# Shaping an antibody interface against a Legionella anti-sigma factor antagonist

The starting design was an antibody Fv, modelled against a short stretch of helices and adjoining loops on a putative anti-sigma-B factor antagonist from Legionella. Every structure and every effect on binding described here came from computational prediction, not experiment.

Target sequence: MKINAFKPSSEMTFSTVQVDRERLVKYVRETTGDVIKLDLSEVTHCDSAGLALLIEAKRLSTQRSKVCQVEDMPKAVHALAEFCGVDGILNKNEINPM

Starting design: VH: EVKLVESGEGLVKPGGSLKLSCAASGFTINRNLMSWVRQTPEKRLDWVAYIEPAGGYTYYADTVKGRFTISRDNARNTLYLQMSSLKSEDTAMYYCTRVEEPPEGPFMGVWGTGTTVTVSS VL: DIVMTQSQKFMSTSVGDRVSVTCKASQNIDSYLAWYQQKSGQSPKVVIYSASNRASGVPDRFTGSGSGTDFTLTISNVQSEDLAEYFCHQTDDGKTTFGGGTKLEIK

Predicted complex (target, then binder):
Amino acid sequence: MKINAFKPSSEMTFSTVQVDRERLVKYVRETTGDVIKLDLSEVTHCDSAGLALLIEAKRLSTQRSKVCQVEDMPKAVHALAEFCGVDGILNKNEINPM
Amino acid sequence: EVKLVESGEGLVKPGGSLKLSCAASGFTINRNLMSWVRQTPEKRLDWVAYIEPAGGYTYYADTVKGRFTISRDNARNTLYLQMSSLKSEDTAMYYCTRVEEPPEGPFMGVWGTGTTVTVSS
Amino acid sequence: DIVMTQSQKFMSTSVGDRVSVTCKASQNIDSYLAWYQQKSGQSPKVVIYSASNRASGVPDRFTGSGSGTDFTLTISNVQSEDLAEYFCHQTDDGKTTFGGGTKLEIK
């Protein structure tokens, strides 16, 4: 039995974001349910480029009328989201479409 | 040598506009969160705005939101601050900064030389 | 907004002394605190980030400590080139804020 959640690279940074974005687009396209799950449990470092990937995941999900849920966000990622002023976007399930 | 050099200083009247530029050298800004910080004549440091590496998201201090626009041109290695509806309280030395983002938390690791904006009637 | 308070505006010291600059946050900011040094006529320069990490090139006589709401920058064996104003800076919140500064004078 397969649990279908997207796990980004453990370092969500400028150096990894392009490869992770390609993986994310594929996951969103191939997911048939109404929920896109982002599992951040293995993330050890995030910068603002990595944070932008999470925001893009929210946008891509909304474009497909799906709810994007961020799970197991590390404290450091949450702190960076607050520092960058995007914590509201990452912490809310948005009503589609925008 | 990593450097940030601001330009566009000016004396403007209240309600006026001014655009600041920040030229980066010794590194490419496309990887970095960039910011503007200003220092008032009283030496108080006030953060102004952030812009993420790709330019997709920006964040502003309440005192400038709706009046200032931060932007970047990564191909030209340059950060901008478009200021409009200027007020006397906007009088300050304006610095651009490169924000470092180590796992331990962010900080402003590189500061420019500063450019002066004076708003007076 | 998170208010950062540096209660002493001015401090006088002598070369070789040990001084401590304090900074208090109005709410818990964990260790998301940096210290900047600004010499007269110059831009600020980071000396400490994440409460206790020295920035590259900063002498080991500069030490940062604290977490939560109470933070200290300690300068041991003060040198004449340490004459500057010192600002704390919280990076916990996106509306990031600075302390009012503490001017260190050396006699």

Residues are numbered sequentially along each chain. Antibody residues carry the prefix VH or VL, and all others belong to the target.

Phe83 of the target sat among VH Leu33, Tyr50, Val99 and Pro106 and VL Thr91. VH Glu101 formed hydrogen bonds to His45 and Ser48, while CDR-H2 lay against Ser48, Ile55, Cys84 and Gly85. The light chain reached Lys75, Ala79 and Glu82. Each mutant was made from the running best, initially this design, and compared with it.

## The light-chain edge and CDR-H2

Changing VL Asp30 to Trp and VL Gly94 to Phe made the antibody far less likely to bind, by the model. VL Asp30 had formed a salt bridge with Lys75, and VL Gly94 a backbone hydrogen bond with Glu82. The mutant could not be placed reliably. Lost charge pairing or crowding at the close backbone approach could each have been responsible.

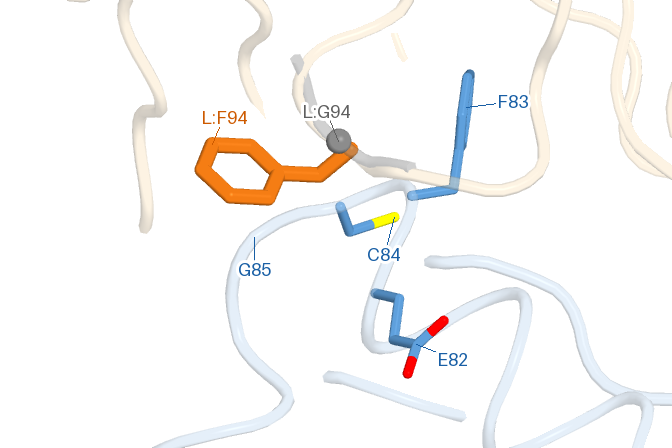
VL Gly94 to Phe, overlaid on the earlier pose beside target Glu82 to Gly85, with the old side chain gray, the new one orange and target residues blue. In every panel, a dashed line is a polar contact in that particular model; only those that persist from model to model count as bonds in the text.

With VH Pro53 to Leu, predicted affinity fell sharply. Proline had rested against Ser48, and with leucine the model found no convincing arrangement. The longer, branched side chain probably needed more room than was available.

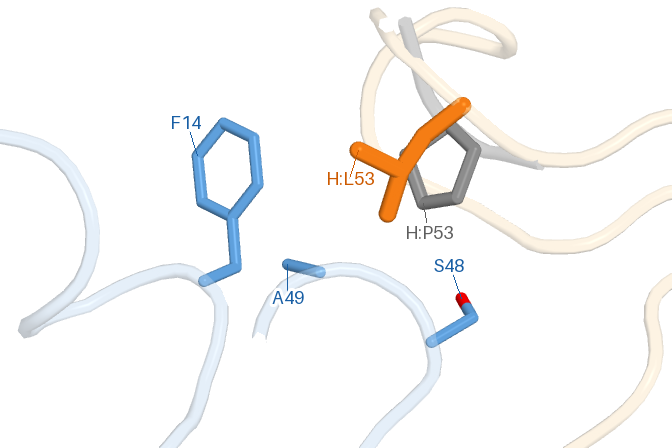
VH Pro53 to Leu, near target Phe14, Ser48 and Ala49.

The mutant combining VH Tyr59 to Gln with VL Asp93 to Gly was predicted to bind much better. Tyrosine had lain against Cys84 and Gly85. Glutamine kept the Gly85 contact and hydrogen-bonded to its backbone, a natural partner for an amide. VL position 93 only grazed Glu82 and Phe83 in either form, although removing an acid near Glu82 may have helped.

Nearby, VH Glu52 gained contact with Ala52 and VH Tyr57 with Leu51, while VH Leu33 left Phe83 and VH Glu101 drew close to the similarly charged Asp47. Neither substitution could be credited alone, and both entered the running best.

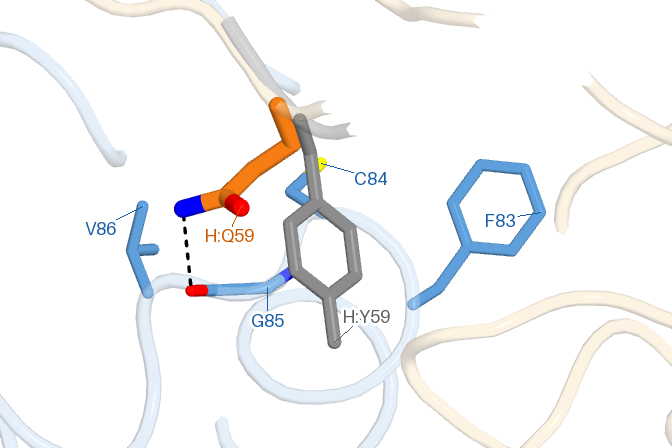
VH Tyr59 to Gln, beside target Phe83, Cys84, Gly85 and Val86.

Replacing VL Asp92 with Pro lowered predicted affinity. Aspartate had sat unfavorably close to Glu82, but proline offered only faint contact with that residue and Ala79. Although VH Leu33 regained Phe83, proline's backbone restriction may have outweighed any relief from repulsion.

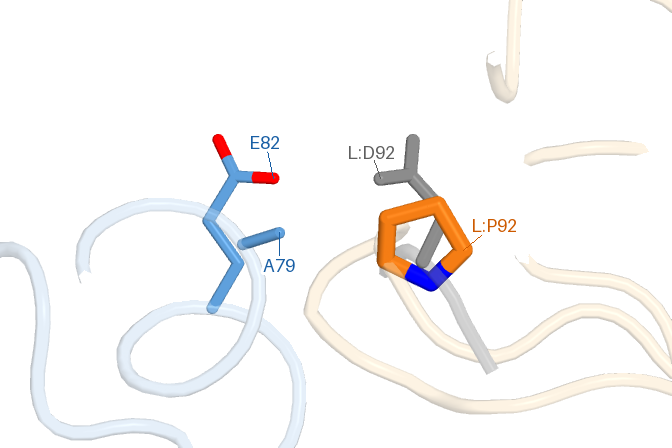
VL Asp92 to Pro, near target Ala79 and Glu82.

VH Leu33 to Thr together with VH Pro53 to Phe was predicted to bind far worse. Both original residues had touched Ser48, and the proline also Ala49. The antibody now adopted a different pose, with the threonine making no consistent contact and the phenylalanine meeting Ile3, Arg23, Lys26 and Tyr27. This again suggested little room at VH position 53, though the threonine may have contributed.

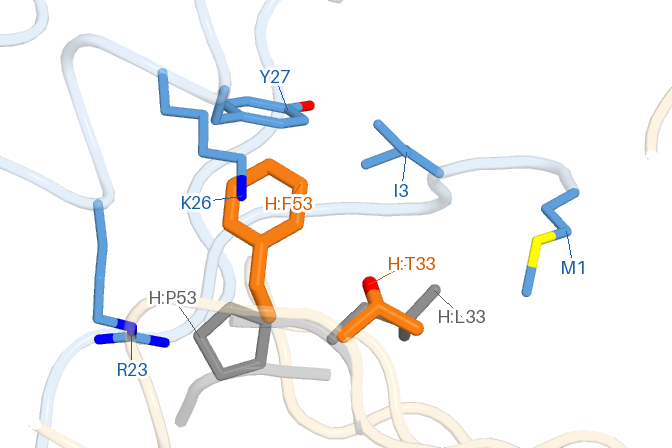
VH Pro53 to Phe and VH Leu33 to Thr, with the earlier binder overlaid on the mutant's pose near target Ile3, Arg23, Lys26 and Tyr27.

## CDR-H3 and the surroundings of Ser48

When VH Glu101 was changed to Gly, predicted affinity dropped steeply. Glutamate had hydrogen-bonded to both the side chain and backbone of Ser48, while its own backbone bonded to His45. Without it, no dependable pose emerged. This network apparently mattered more than the repulsion from Asp47, and glycine may also have loosened the loop.

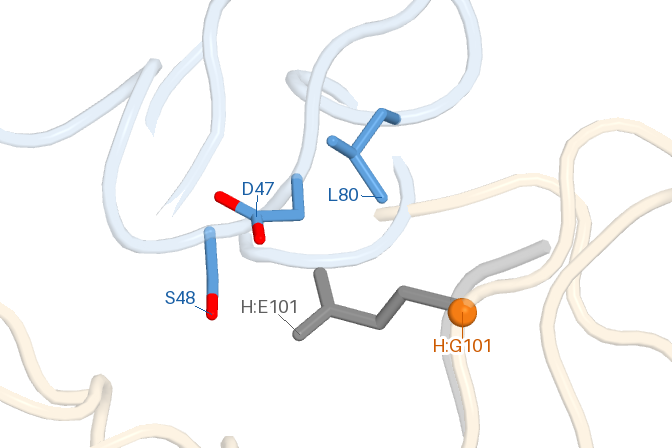
VH Glu101 to Gly, overlaid on the earlier pose near target Asp47, Ser48 and Leu80.

VH Pro103 to Ala left predicted affinity essentially unchanged. Alanine preserved the contact with His45 and added a backbone hydrogen bond to it. The ring therefore seemed dispensable, but with no clear gain the running best kept proline.

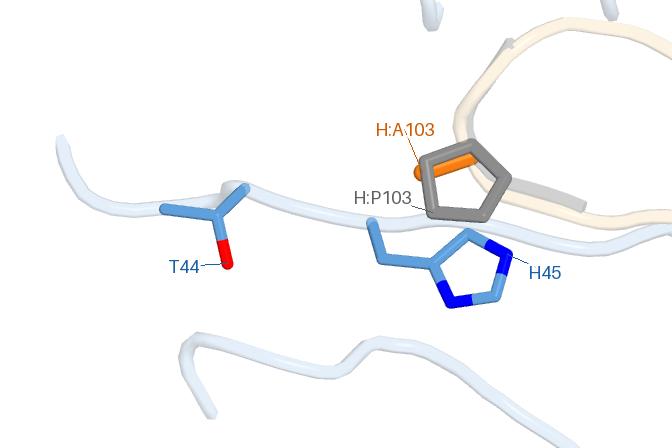
VH Pro103 to Ala, beside target Thr44 and His45.

Returning VH Gln59 to Tyr while changing VL Thr91 to Ile made binding much less likely, by the model. The reversion removed the amide that had bonded to Gly85, and isoleucine added bulk where threonine had touched Phe83. The complex could no longer be modelled with confidence. Since the starting design had accommodated tyrosine, crowding by isoleucine was a plausible but unproven cause.

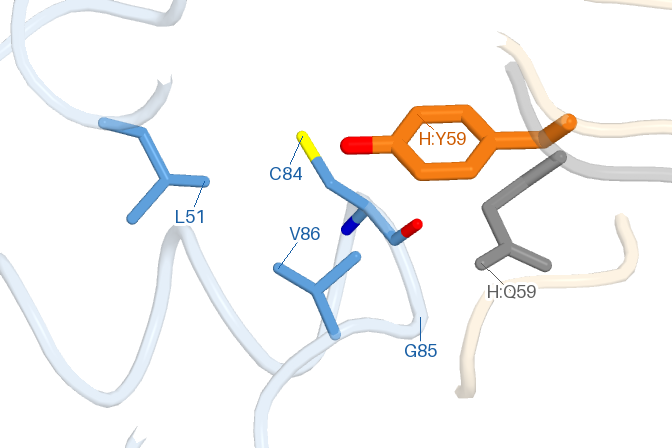
VH Gln59 to Tyr, near target Leu51, Cys84, Gly85 and Val86.

Predicted affinity rose with VH Arg31 to Ser and VH Pro53 to Ser. VH Ser31 touched Phe14 as arginine had, whereas VH Ser53 gave up proline's packing on Ser48 and Ala49 and only brushed Phe14 and Ala49. VH Glu52 now packed against both Ser48 and Ala49, suggesting that smaller neighbors let it settle closer. The pair was carried into the running best, with their separate contributions unresolved.

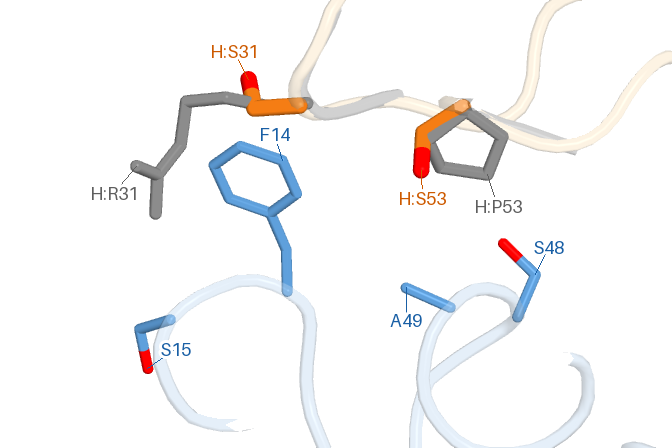
VH Pro53 to Ser and VH Arg31 to Ser, near target Phe14, Ser15, Ser48 and Ala49.

Two conservative substitutions, VH Glu52 to Asp and VL Tyr32 to Phe, produced a large fall in predicted affinity. Glutamate had spanned Ser48, Ala49 and Ala52, but aspartate, one methylene shorter, scarcely reached Ala52. VH Tyr57 also lost Leu51, and a new backbone hydrogen bond from VH Gly56 to target Arg59 did not compensate. The VL phenylalanine retained Ala79, so the contacts pointed toward the shortened acid without excluding a role for the missing hydroxyl.

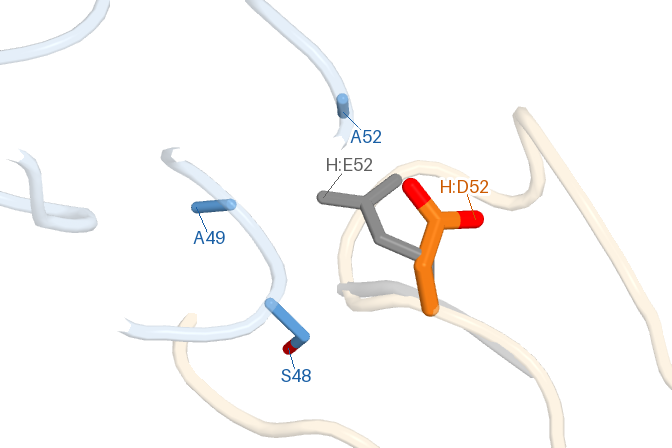
VH Glu52 to Asp, facing target Ser48, Ala49 and Ala52.

## The Leu51 patch and the Glu82–Phe83 face

A mutant carrying VH Tyr57 to Met and VH Pro103 to His was predicted to bind much worse. Tyrosine had covered Leu51, Ala52, Ile55, Cys84 and Val86 while hydrogen-bonding to the Ser48 backbone. Methionine covered the same largely nonpolar patch but lacked that bond, and VH Glu52 lost Ala49. Histidine retained the His45 contact. Greasy contact alone seemed insufficient at VH position 57, although the histidine's effect was not isolated.

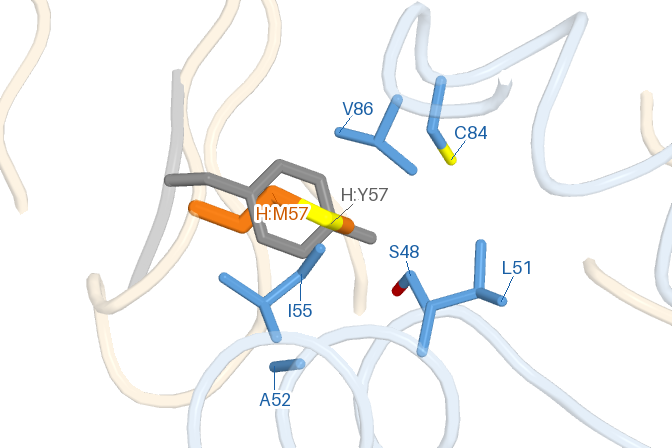
VH Tyr57 to Met, against target Ser48, Leu51, Ala52, Ile55, Cys84 and Val86.

Pairing VH Asn30 to Gly with VH Tyr57 to Leu also lowered predicted affinity greatly. Leucine kept only Leu51 and Ala52 of tyrosine's partners, and VH Tyr50 exchanged its packing on Phe83 for a hydrogen bond to the Cys84 backbone. VH position 30 made only glancing contact with Phe14 before and after, so any effect of glycine was probably indirect.

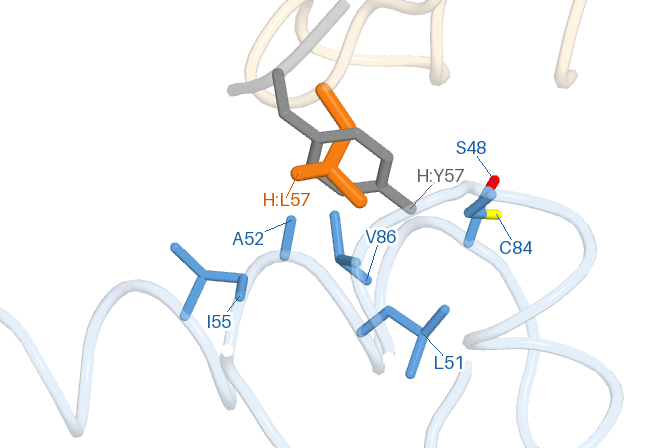
VH Tyr57 to Leu, with target Ser48, Leu51, Ala52, Ile55, Cys84 and Val86.

VL Asp92 to Arg made the antibody more likely to bind, by the model. Where aspartate had faced Glu82 with the same charge, arginine formed a salt bridge and also packed against Ala79. Unlike proline, it turned a repulsion into an attraction, which likely explained the gain. This mutant became the running best.

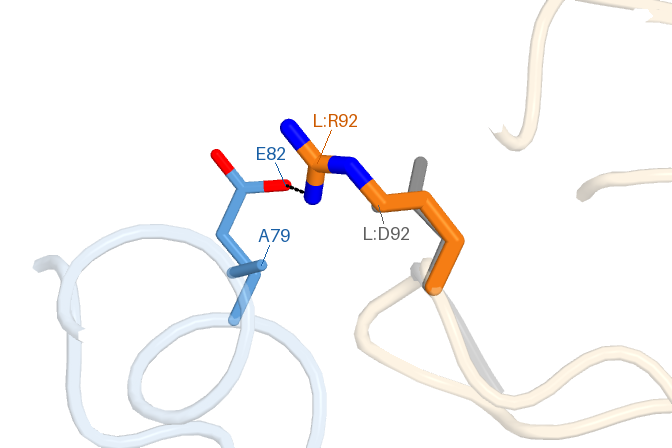
VL Asp92 to Arg, beside target Ala79 and Glu82.

Predicted binding was far weaker after VH Asn30 to Gly and VL Thr96 to Ile. Isoleucine touched Phe83 as threonine had, and VH position 30 remained marginal to Phe14, but VH Val99 lost Phe83. These small contact changes did not account for so large a fall. Glycine may have destabilized CDR-H1, or isoleucine may have disturbed the pocket.

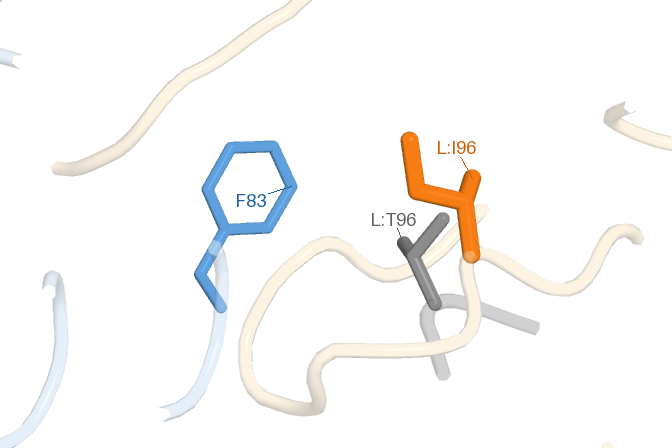
VL Thr96 to Ile, next to target Phe83.

Substituting VL Thr91 with Arg caused a steep loss of predicted affinity. Threonine had lined the pocket for Phe83, and the arginine mutant had no well-defined pose. As with the earlier isoleucine, extra bulk was a likely problem, here compounded by a charge in nonpolar surroundings.

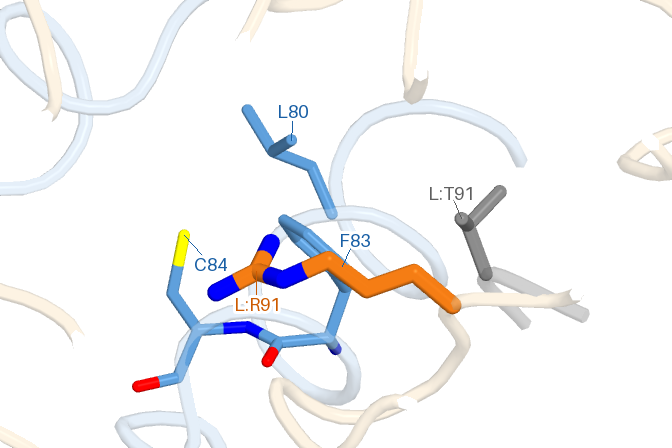
VL Thr91 to Arg, overlaid on the earlier pose near target Leu80, Phe83 and Cys84.

The combination of VH Tyr57 to Leu and VH Pro103 to Arg was predicted to bind worse. Arginine kept His45 and added a salt bridge to Glu11 and hydrogen bonds to Thr44. Leucine, however, lost Ser48, Cys84 and Val86. VH Gln59 stopped packing on Gly85, and VH Val99 and VL Thr96 left Phe83 as VH Leu33 returned to it. The new peripheral bonds apparently could not offset the central losses.

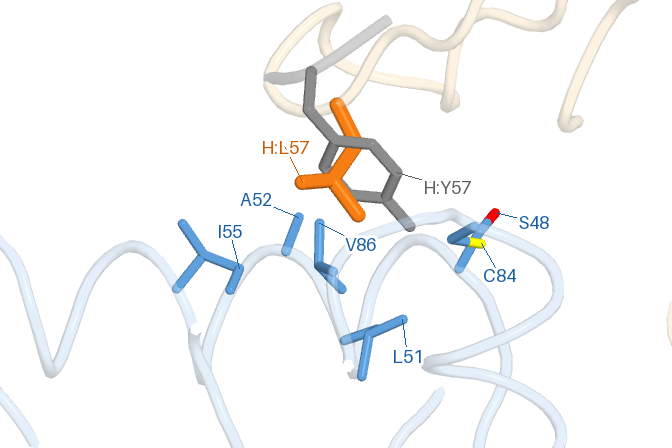
VH Tyr57 to Leu, near target Ser48, Leu51, Ala52, Ile55, Cys84 and Val86.

On its own, VH Tyr57 to Leu reduced predicted affinity. Leucine touched only Leu51 and Ala52 and made no bond to Ser48. VH Gln59 gained a hydrogen bond to the Cys84 backbone, but VH Glu52 lost Ala49 and VH Val99 lost Phe83. Losing tyrosine was thus enough to incur a penalty. The larger fall when VH Gly30 accompanied it hinted at an additional cost from glycine, although the backgrounds differed.

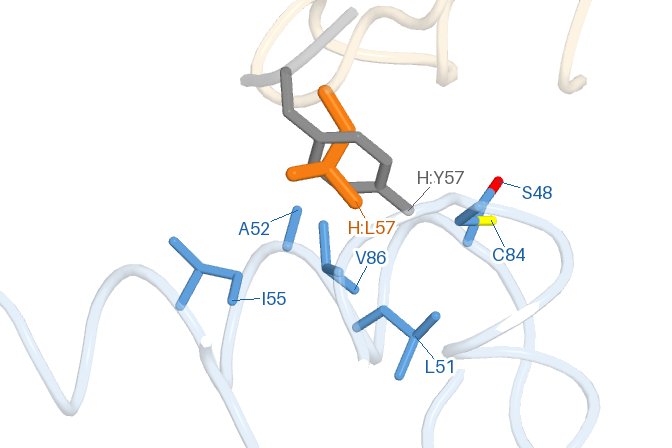
VH Tyr57 to Leu alone, facing target Ser48, Leu51, Ala52, Ile55, Cys84 and Val86.

## The interface as a whole

The best design overall carried VH Ser31, Ser53 and Gln59 with VL Arg92 and Gly93. Its interface was modelled with confidence, and it was predicted to bind far better than the starting design.

Final design: VH: EVKLVESGEGLVKPGGSLKLSCAASGFTINSNLMSWVRQTPEKRLDWVAYIESAGGYTQYADTVKGRFTISRDNARNTLYLQMSSLKSEDTAMYYCTRVEEPPEGPFMGVWGTGTTVTVSS VL: DIVMTQSQKFMSTSVGDRVSVTCKASQNIDSYLAWYQQKSGQSPKVVIYSASNRASGVPDRFTGSGSGTDFTLTISNVQSEDLAEYFCHQTRGGKTTFGGGTKLEIK

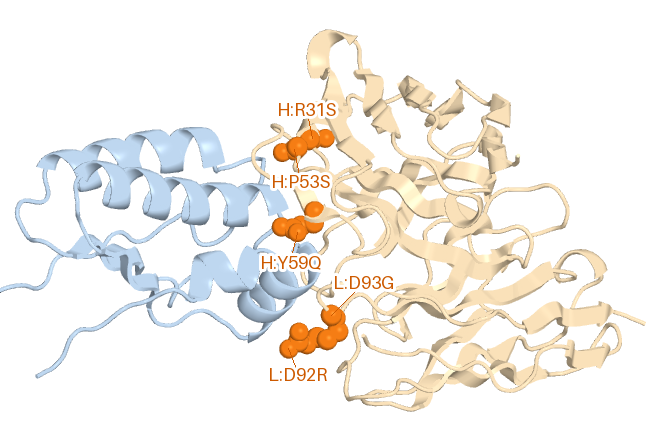
The final complex, with the target pale blue, the antibody pale orange and side chains that differ from the start shown as orange spheres.

The predictions favored a binder anchored around Ser48 and Phe83. Near Ser48, they favored hydrogen bonding from VH Glu101, the reach of VH Glu52, and VH Tyr57, whose ring covered the nonpolar patch while it also bonded to the target backbone. Phe83 was best enclosed by VH Tyr50, Val99 and Pro106 with the small threonines at VL positions 91 and 96. At the rim, the preferred designs offered an amide to Gly85 from VH position 59 and a positive charge to Glu82 from VL position 92, with glycines at VL positions 93 and 94 and serines at VH positions 31 and 53.

The changes to avoid, by these predictions, were added bulk at VH position 53 or VL position 91, removal of the VH Glu101 side chain, and aliphatic replacements for VH Tyr57. Shortening VH Glu52, placing glycine at VH position 30 and enlarging VL positions 94 or 96 were also suspect, though each was tested only alongside another substitution.